Target, a lipocalin-like protein from Bacteroidota: MKILPFVLVLFLFVSCHSKNDITGNWMMHQVLQSGQDVTADHNPHGDRYIIFKADSTFESGGQPFGKNTGKYSYNATEGTLFLDSDTGPEDNSHWKVTLTKDTMHWQGYGSDWADAFEIINVRE

Starting design, a 74-residue minibinder: MEYEVFVRAVDEDDEVVVSARIRARRKEDALAELRAILEEYDPAGVVVRVNGGAFQPVSPDPDAAVETVDELLN

Here is the predicted structure of the unmutated complex.
């Protein structure tokens, strides 16, 4: 008789979920435009943030862009993020995302001006 | 040809107080409208989008903002 693999599956689920989860509070650490650091203009007070919530909504804020809310779509396999702003399609954005520990790198895409922007976000 | 400037301005509490689209056939008219908006609202922070480009920070000072947007419209 084999009392075989009553494997404790519980332990596997805990380790897999945190690496693909962008939910939480993120501070804008750095902004590059065509490789040039423009953080002083884009986050002059160091207060720009974005919050990703589990219900697929986001909130962002800080000077000079101000508060923004909306829905987001994040594909961890493709590394793509879409921000669908409540203020309309003029405020929407598309990003290629790379996660490394407590940082999230955003590379803009979908147009020549978007391609120029990179953002480094740090988990709060 | 039509010039387009989308302006968003925020107060000291990060609340949007202006979200306006400026359209004019002459650059000077677009710049004059931008100046008038900034003088009326006296915001803490301003971002602009010119002719479908990226939103970019500009000084909330009307003279400095107009100078920057003039260059962006070229």
């Amino acid at each position: 008789m084999k009392i075989l693999p009553f494997v404790l599956v519980l332990f596997l689920f805990v380790s897999c979920h945190s690496k693909n989860d962008i939910t939480g509070n993120w501070m804008m650490h750095q902004v590059l435009q065509s490789g040039q650091d423009v953080t002083a203009d884009h986050n002059p007070h160091g207060d720009r943030y974005i919050i990703f919530k589990a219900d697929s909504t986001f909130e962002s804020g800080g000077q000079p862009f101000g508060k923004n809310t909306g829905k987001y779509s994040y594909n961890a396999t493709e590394g793509t993020l879409f921000l669908d702003s409540d203020t309309g399609p003029e405020d929407n954005s598309h990003w290629k995302v790379t996660l490394t520990k407590d940082t999230m790198h955003w590379q803009g895409y979908g147009s020549d001006w978007a391609d120029a922007f990179e953002i480094i976000n740090v988990r709060e | 040809m039509e010039y387009e400037v989308f302006v968003r301005a925020v107060d000291e509490d990060d609340e949007v107080v202006v979200s306006a689209r400026i359209r004019a056939r002459r650059k000077e008219d677009a710049l004059a409208e931008l100046r008038a908006i900034l003088e009326e609202y006296d915001p803490a922070g301003v971002v602009v989008r010119v002719n479908g480009g990226a939103f970019q920070p500009v000084s909330p000072d009307p003279d400095a903002a107009v100078e920057t947007v003039d260059e962006l419209l070229n």

The site centres on a target loop running from Gly62 to Lys67, which presents polar Gln63 beside nonpolar Pro64 and Phe65. Helical parts of the target add Asp41, His42, Trp113 and the acidic pair Glu90 and Asp91. The binder meets this surface with three strands and their adjoining loops. None of the binders described here has been made or assayed; their structures and binding outcomes are all predictions. Each trial applies substitutions to the running best, initially the starting design.

## Trial 1: F55N, P57N

With the loop substitutions F55N and P57N, predicted binding is much weaker. Binder Pro57 rests against target Asp41, His42, Pro64 and Phe65, whereas Asn57 keeps only Pro64. Binder position 55 makes marginal contact before and after. Polar amides probably suit this partly nonpolar patch poorly, although the two effects cannot be separated.

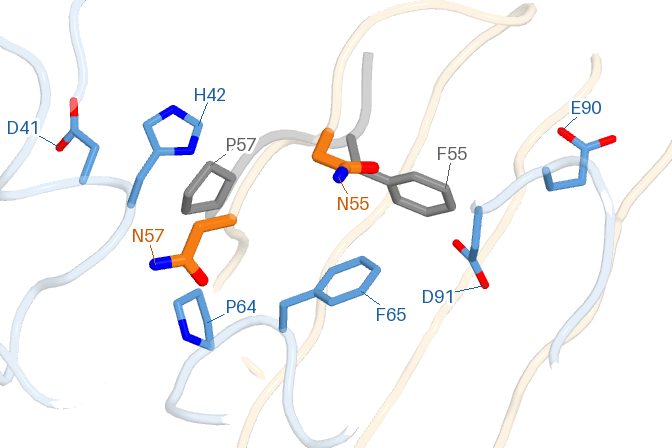
P57N and F55N, with old side chains in gray, new ones in orange, and target Asp41, His42, Pro64, Phe65, Glu90 and Asp91 in blue. In every panel, a dashed line is a polar contact in that particular model; a bond that most other predictions lack is treated as absent in the text.

## Trial 2: R8Y, D14E, P57A

Together, R8Y, D14E and P57A are predicted to be severely damaging. In the running best, binder Arg8 forms a salt bridge with target Asp91, and binder Asp14 hydrogen-bonds to target Gly62, Gln63 and Lys67. Both are replaced along with the binder's packing proline. The variant cannot be placed reliably, so its contacts are unknown.

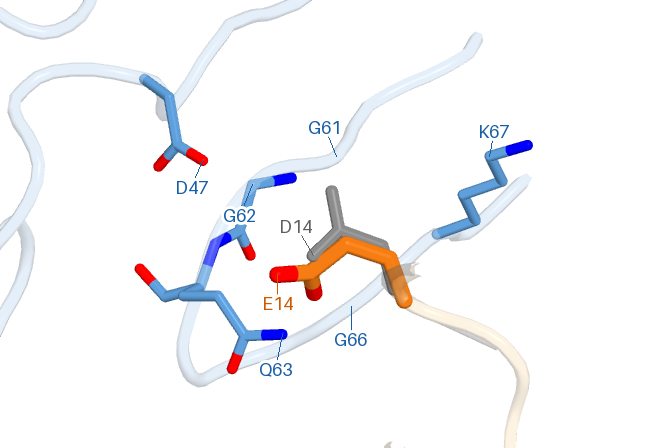
D14E, overlaid on the earlier design's pose, near target Asp47, Gly62, Gln63 and Lys67.

## Trial 3: F55Y, Q56E

The loop pair F55Y and Q56E is predicted to be tolerated, without displacing the running best. Binder Tyr55 settles against target Phe65, which the phenylalanine only grazes, and binder Glu56 stays peripheral. Elsewhere, binder Arg21 loses its salt bridge to target Glu90, perhaps offsetting the added packing.

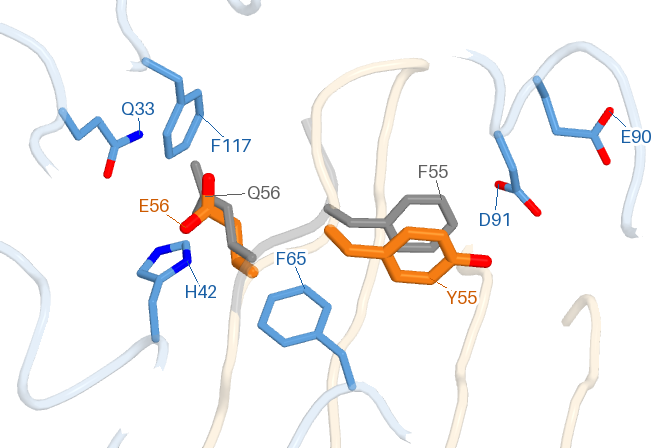
F55Y and Q56E with target Gln33, His42, Phe65, Glu90, Asp91 and Phe117.

## Trial 4: R8H, E12A, F55L

The variant carrying R8H, E12A and F55L ranks lower. On the binder's first strand, His8 hydrogen-bonds to the backbone of target Phe65 but lacks the arginine's salt bridge to target Asp91. Binder positions 12 and 55 remain at the fringe. The shorter, mostly neutral histidine is a plausible cause, though it is not tested alone.

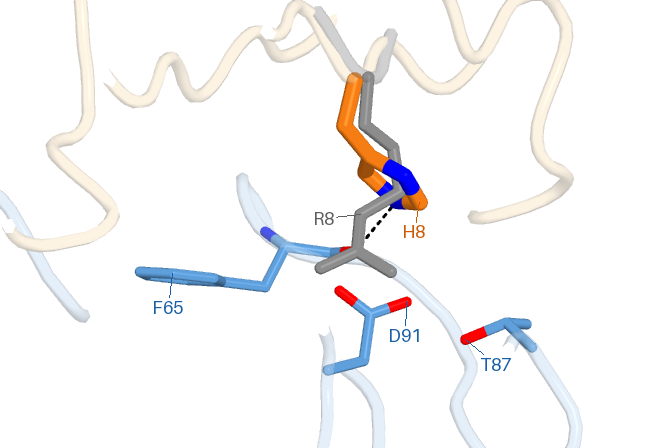
R8H with target Phe65, Thr87 and Asp91.

## Trial 5: V10L, D13N, A65T

Combining V10L, D13N and A65T is predicted to diminish binding sharply. Binder Val10 lies against target Gly66, while binder Asp13 only brushes target Lys67 and binder Ala65, in the second helix, has no persistent contact. A longer leucine might crowd the target loop, but the modelled complex is too uncertain to show this.

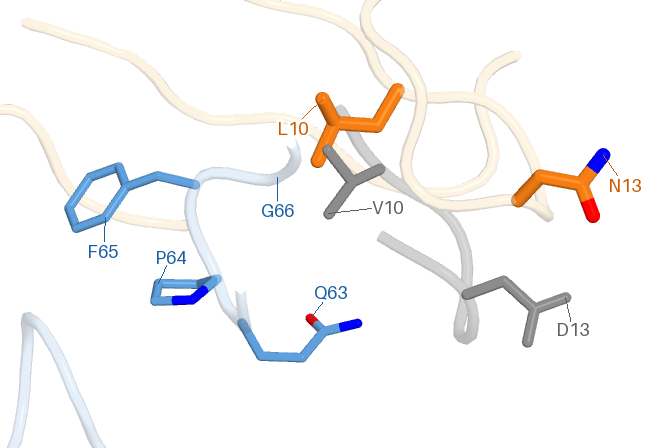
V10L and D13N beside target Gln63, Pro64, Phe65 and Gly66.

## Trial 6: G45S, F55Y, P57Y

Predicted binding is far weaker with G45S, F55Y and P57Y. Contacts nevertheless appear: binder Ser45 hydrogen-bonds to target Gln63 and Pro64, and binder Tyr55 packs against target Phe65 and Trp113 while bonding to Asp91. Binder Tyr57, however, retains only target Pro64 among the proline's partners. The added hydrogen bonds apparently fail to repay that loss or the cost of replacing a glycine.

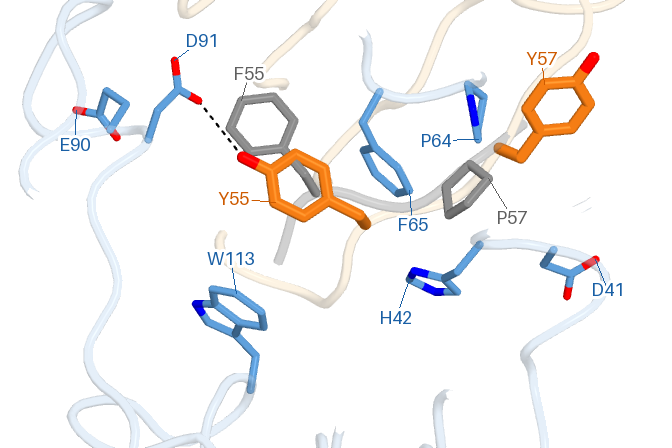
P57Y and F55Y with target Asp41, His42, Pro64, Phe65, Asp91 and Trp113.

## Trial 7: E15A

On its own, E15A is predicted to diminish binding. Glu15, in a binder loop, forms a salt bridge with target Lys67, whereas alanine makes no lasting contact. Loss of the charge pair is the likely explanation.

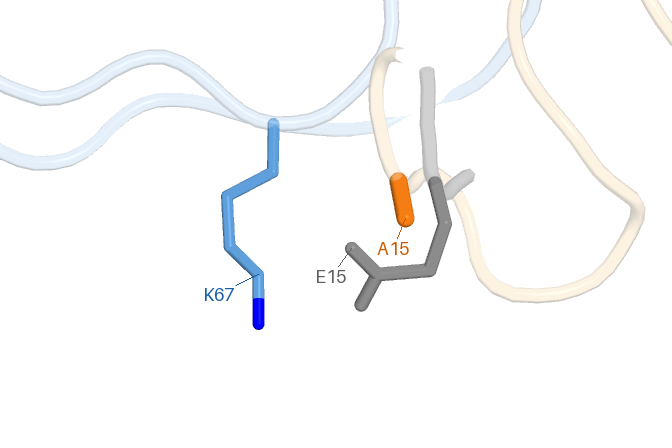
E15A beside target Lys67.

## Trial 8: F6Y, A44S, A64E

The set F6Y, A44S and A64E is predicted to boost binding, and all three substitutions are carried forward. On the binder's third strand, Ser44 hydrogen-bonds to target Gln63 through a hydroxyl that alanine lacks. Binder Tyr6 only skims target Asp91, and helical binder Glu64 has no stable target partner. Elsewhere, binder Phe55 gains packing against target Phe65, while binder Arg49 loses its salt bridge to target Glu90. No single substitution can be credited.

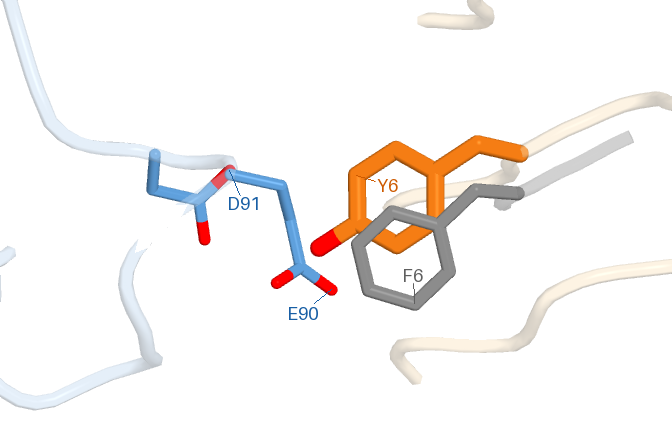
F6Y beside target Glu90 and Asp91.

## Trial 9: D13K, S44P, G45R

With D13K, S44P and G45R, the design ranks far lower. The running best hydrogen-bonds to target Gln63 through binder Ser44 and the backbone of Gly45. Proline removes the hydroxyl, arginine adds bulk beside it, and binder Lys13 puts a positive charge near target Lys67. Any of these could interfere, but no dependable binding mode emerges to distinguish them.

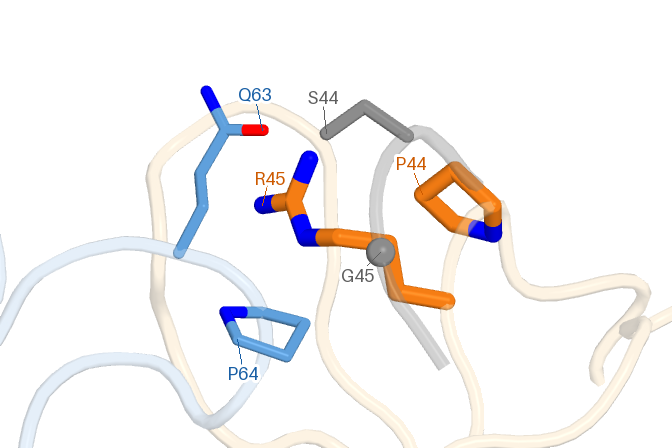
G45R and S44P with target Gln63 and Pro64.

## Trial 10: R8T, F55S

Introducing R8T and F55S is predicted to be highly damaging. Binder Arg8 now hydrogen-bonds to the backbone of target Phe65 and Lys67, and binder Phe55 leans on target Phe65. Small hydroxyl side chains probably supply neither the reach nor the nonpolar surface required, although the variant's placement is unresolved.

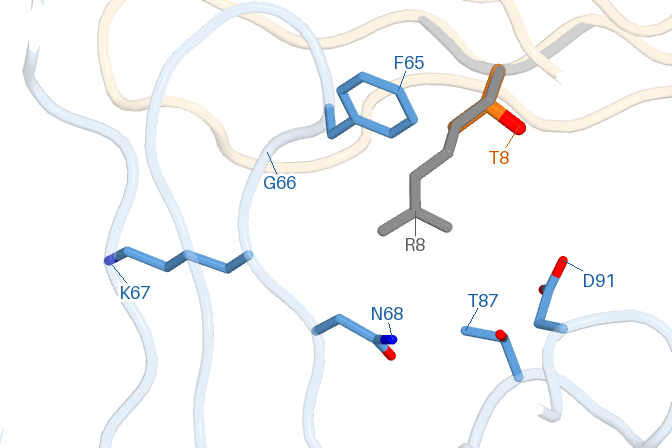
R8T, overlaid on the earlier design's pose, with target Phe65, Gly66, Lys67, Asn68, Thr87 and Asp91.

## Trial 11: R21S, V46S, R49E

After R21S, V46S and R49E, predicted binding is much weaker. Beforehand, binder Arg21 pairs with target Glu90, binder Arg49 lies against target Trp113, and binder Val46 is marginal. The variant has no trustworthy docked structure. Removing two positive charges and adding a negative one near the target's acidic pair could reasonably cause repulsion.

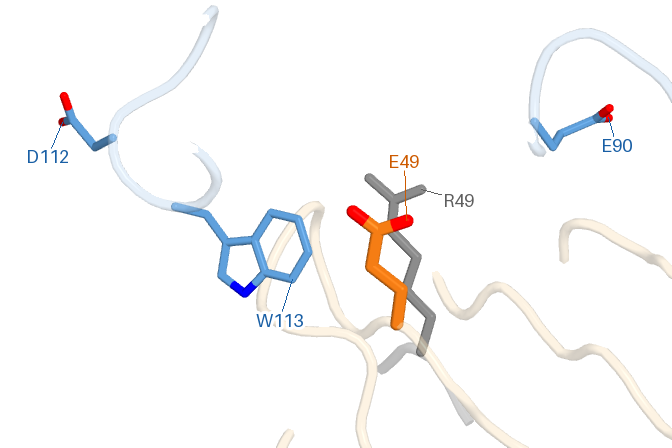
R49E with target Glu90, Asp112 and Trp113.

## Trial 12: E12A

The single substitution E12A is predicted to be advantageous and joins the running best. Either side chain at this binder loop position scarcely meets target Gln63, so local contacts do not explain the gain. The effect may be indirect: binder Arg8 gains packing on target Phe65 and a hydrogen bond to target Thr87, and binder Arg49 regains its salt bridge to target Glu90. Binder Ser44 meanwhile loses its hydrogen bond. The result suggests that the decline in trial 4 arises from the other substitutions there.

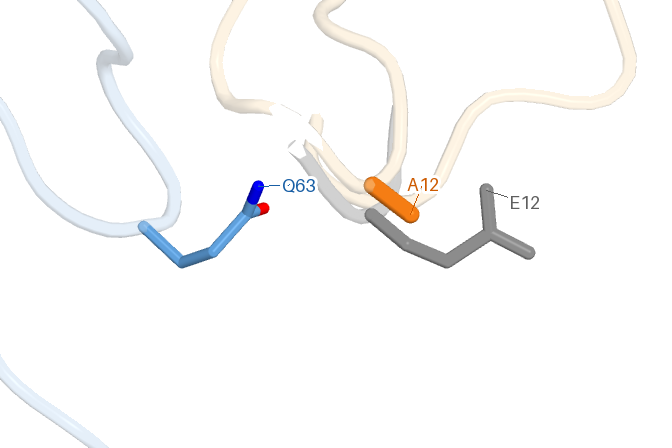
E12A beside target Gln63.

## Trial 13: D14G, S44A

Pairing D14G with S44A is predicted to diminish binding greatly. Binder Asp14 hydrogen-bonds to target Gly62 and Gln63 and nestles against Gly62 and Gly66. Glycine keeps only the main-chain bond to target Lys67, and binder Tyr6 and Arg8 also lose contacts. Because binder position 44 is marginal before and after, the missing aspartate is the likelier cause, though it is not isolated.

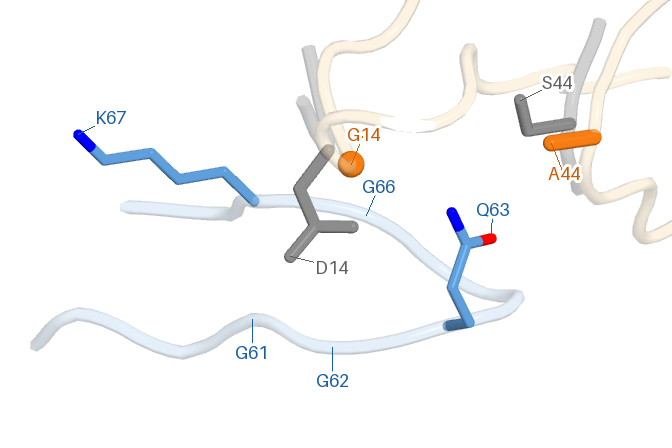
D14G and S44A with target Gly61, Gly62, Gln63, Gly66 and Lys67.

## Trial 14: Y6P, R8Y, P57Y

The combination of Y6P, R8Y and P57Y ranks far lower. In the running best, binder Tyr6 packs against target Glu90 and hydrogen-bonds to Asp91, while binder Arg8 links the target's central loop to Thr87 and Asp91. Both side chains are replaced, as is binder Pro57, and a proline may also distort the first strand. The new contacts cannot be assigned with confidence.

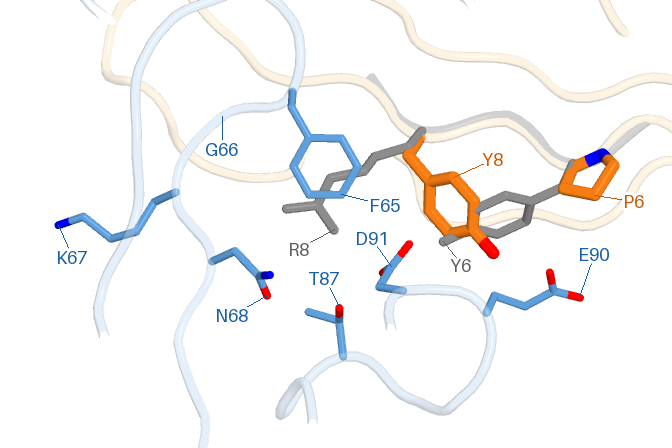
R8Y and Y6P, overlaid on the earlier design's pose, with target Phe65, Lys67, Thr87, Glu90 and Asp91.

## Trial 15: V46A, V47Q

On the third strand, V46A and V47Q are predicted to be very damaging. Binder Val47 covers target Pro64 and Phe65, whereas binder Val46 hardly reaches the target. Glutamine may suit that nonpolar surface poorly, and losing two β-branched residues may loosen the strand. Neither idea can be checked, because the variant's position is uncertain.

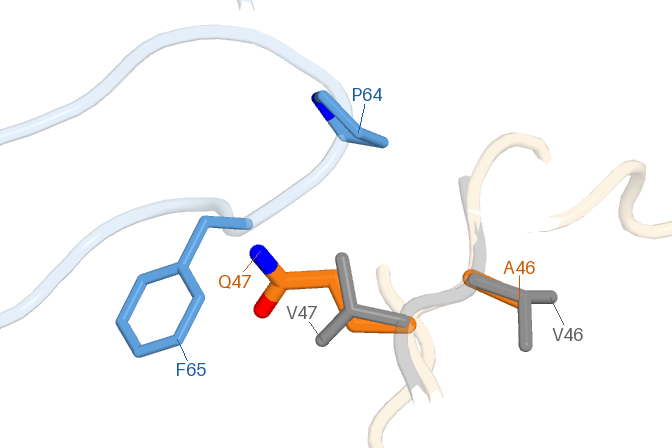
V47Q and V46A, overlaid on the earlier design's pose, with target Pro64 and Phe65.

## Trial 16: P57A

Predicted binding is weaker with P57A alone. Binder Pro57 contacts target Asp41, His42 and Pro64, while alanine reaches only Asp41. This isolates a contribution from the proline, whose ring probably provides both packing surface and a stiffer loop.

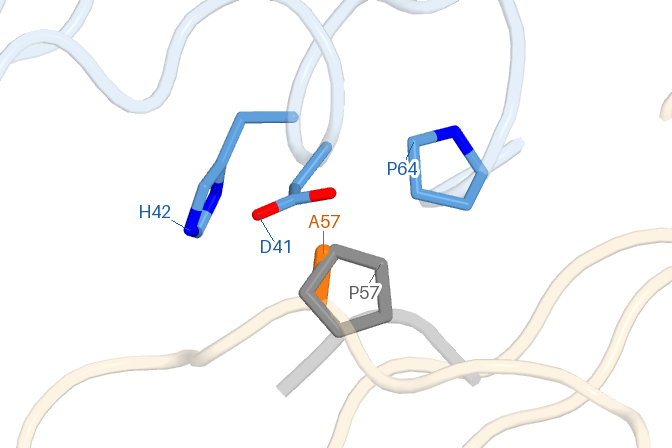
P57A with target Asp41, His42 and Pro64.

## Trial 17: R21L, R49I, G53A

A design bearing R21L, R49I and G53A ranks much lower. Binder Arg21 and Arg49 both form salt bridges with target Glu90; Leu21 has no sustained contact and Ile49 only a glancing one. Binder position 53 stays at the edge of target Trp113. As in trial 11, removing both arginines probably leaves the target's carboxylate poorly complemented.

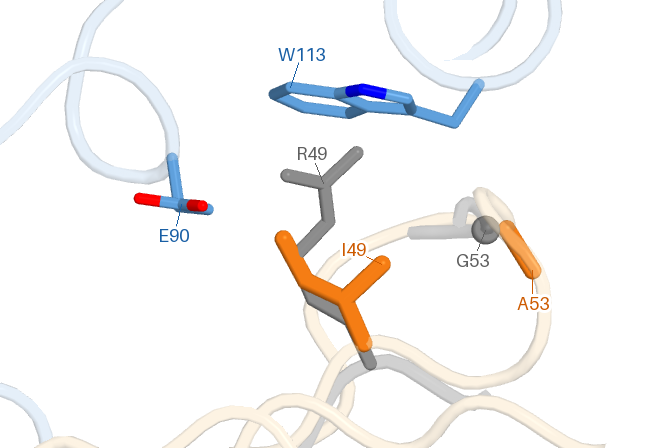
R49I and G53A with target Glu90 and Trp113.

## Trial 18: V47Y, R49H

With V47Y and R49H, predicted binding is stronger, and both substitutions enter the running best. Binder Tyr47 preserves the valine's packing on target Pro64 and Phe65, extends it to His42, and hydrogen-bonds to target His42 and Arg48. Binder His49 gives up the arginine's bonds to target Glu90 and rests against target Trp113. A ring with a polar tip seems well matched to the mixed surface around binder position 47, but the gain belongs to the pair. It comes despite loss of the salt bridge between binder Glu15 and target Lys67.

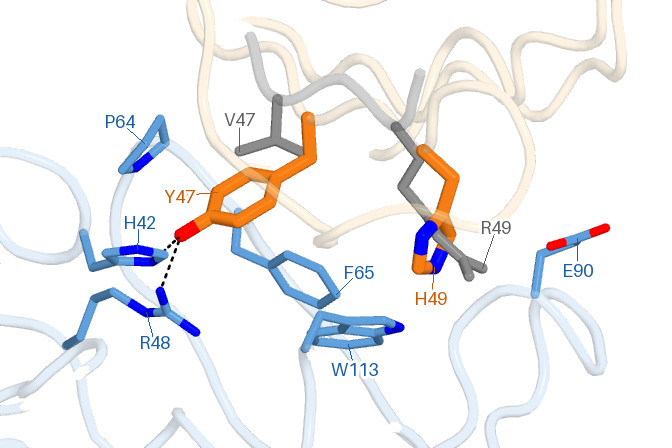
V47Y and R49H with target His42, Arg48, Pro64, Phe65, Glu90 and Trp113.

## Trial 19: V46I, F55M

Adding V46I and F55M leaves predicted binding about the same, and neither is kept. Binder Ile46 is as peripheral as the valine. Binder Met55 makes only light contact where phenylalanine packs against target Phe65 and Trp113. Binder His49 trades packing on target Trp113 for a hydrogen bond to target Glu90, which may partly compensate.

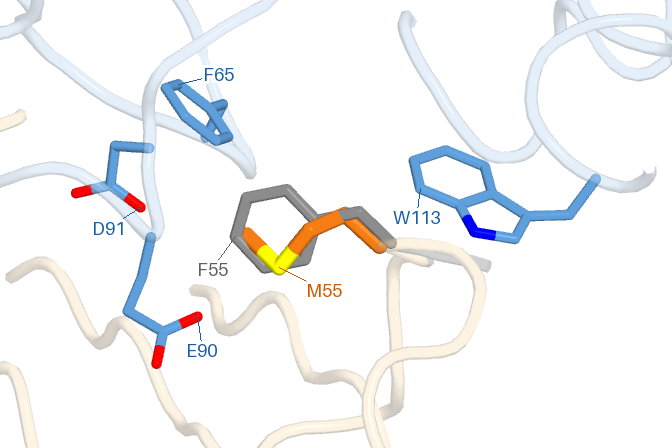
F55M with target Phe65, Glu90, Asp91 and Trp113.

## The final design

The overall best carries F6Y, E12A, A44S, V47Y, R49H and A64E. Its predicted binding is much stronger than that of the starting design, and its interface is modelled with confidence.

Final sequence: MEYEVYVRAVDADDEVVVSARIRARRKEDALAELRAILEEYDPSGVYVHVNGGAFQPVSPDPDEAVETVDELLN

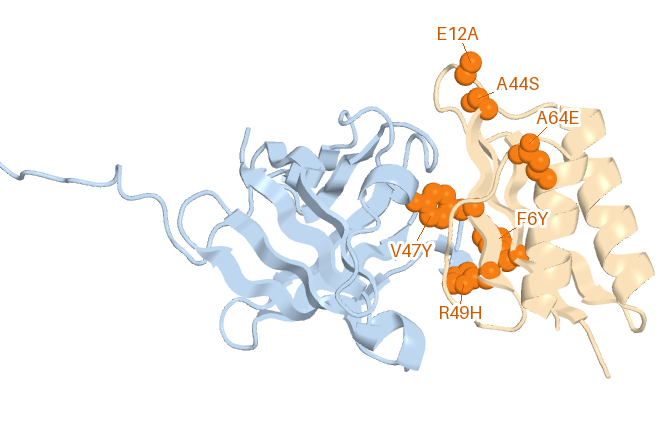
The final complex, with the target in pale blue, the binder in pale orange and side chains that differ from the start as orange spheres.

## What the target wants from a binder

Opposite target Glu90 and Asp91, the predictions favor positive charge and hydrogen-bond donors, supplied by binder Arg8, Arg21 and Tyr6. Along the target's central loop, they favor compact binder residues: Val10 for packing, and Asp14, Ser44 and the Gly45 backbone for hydrogen bonds to target Gln63. Most of these preferences are inferred from combined substitutions. Single substitutions support alanine over glutamate at binder position 12 and the reverse at position 15, although the Glu15 salt bridge is absent from the final model.

Across target His42, Pro64, Phe65 and Trp113, the predictions favor rings. Binder Tyr47 combines packing with hydrogen bonding and is favored together with His49, while Pro57 outranks alanine in a direct comparison. Binder position 55 appears to accept several large side chains, namely phenylalanine, tyrosine and methionine.

The predictions argue against replacing binder Arg8, Asp14 or Pro57, stripping positive charge from positions 21 and 49 together, or introducing proline into the contacting strands. They also disfavor exchanging packing residues for small or flexible polar ones: new hydrogen bonds look most useful when the existing nonpolar contact is preserved.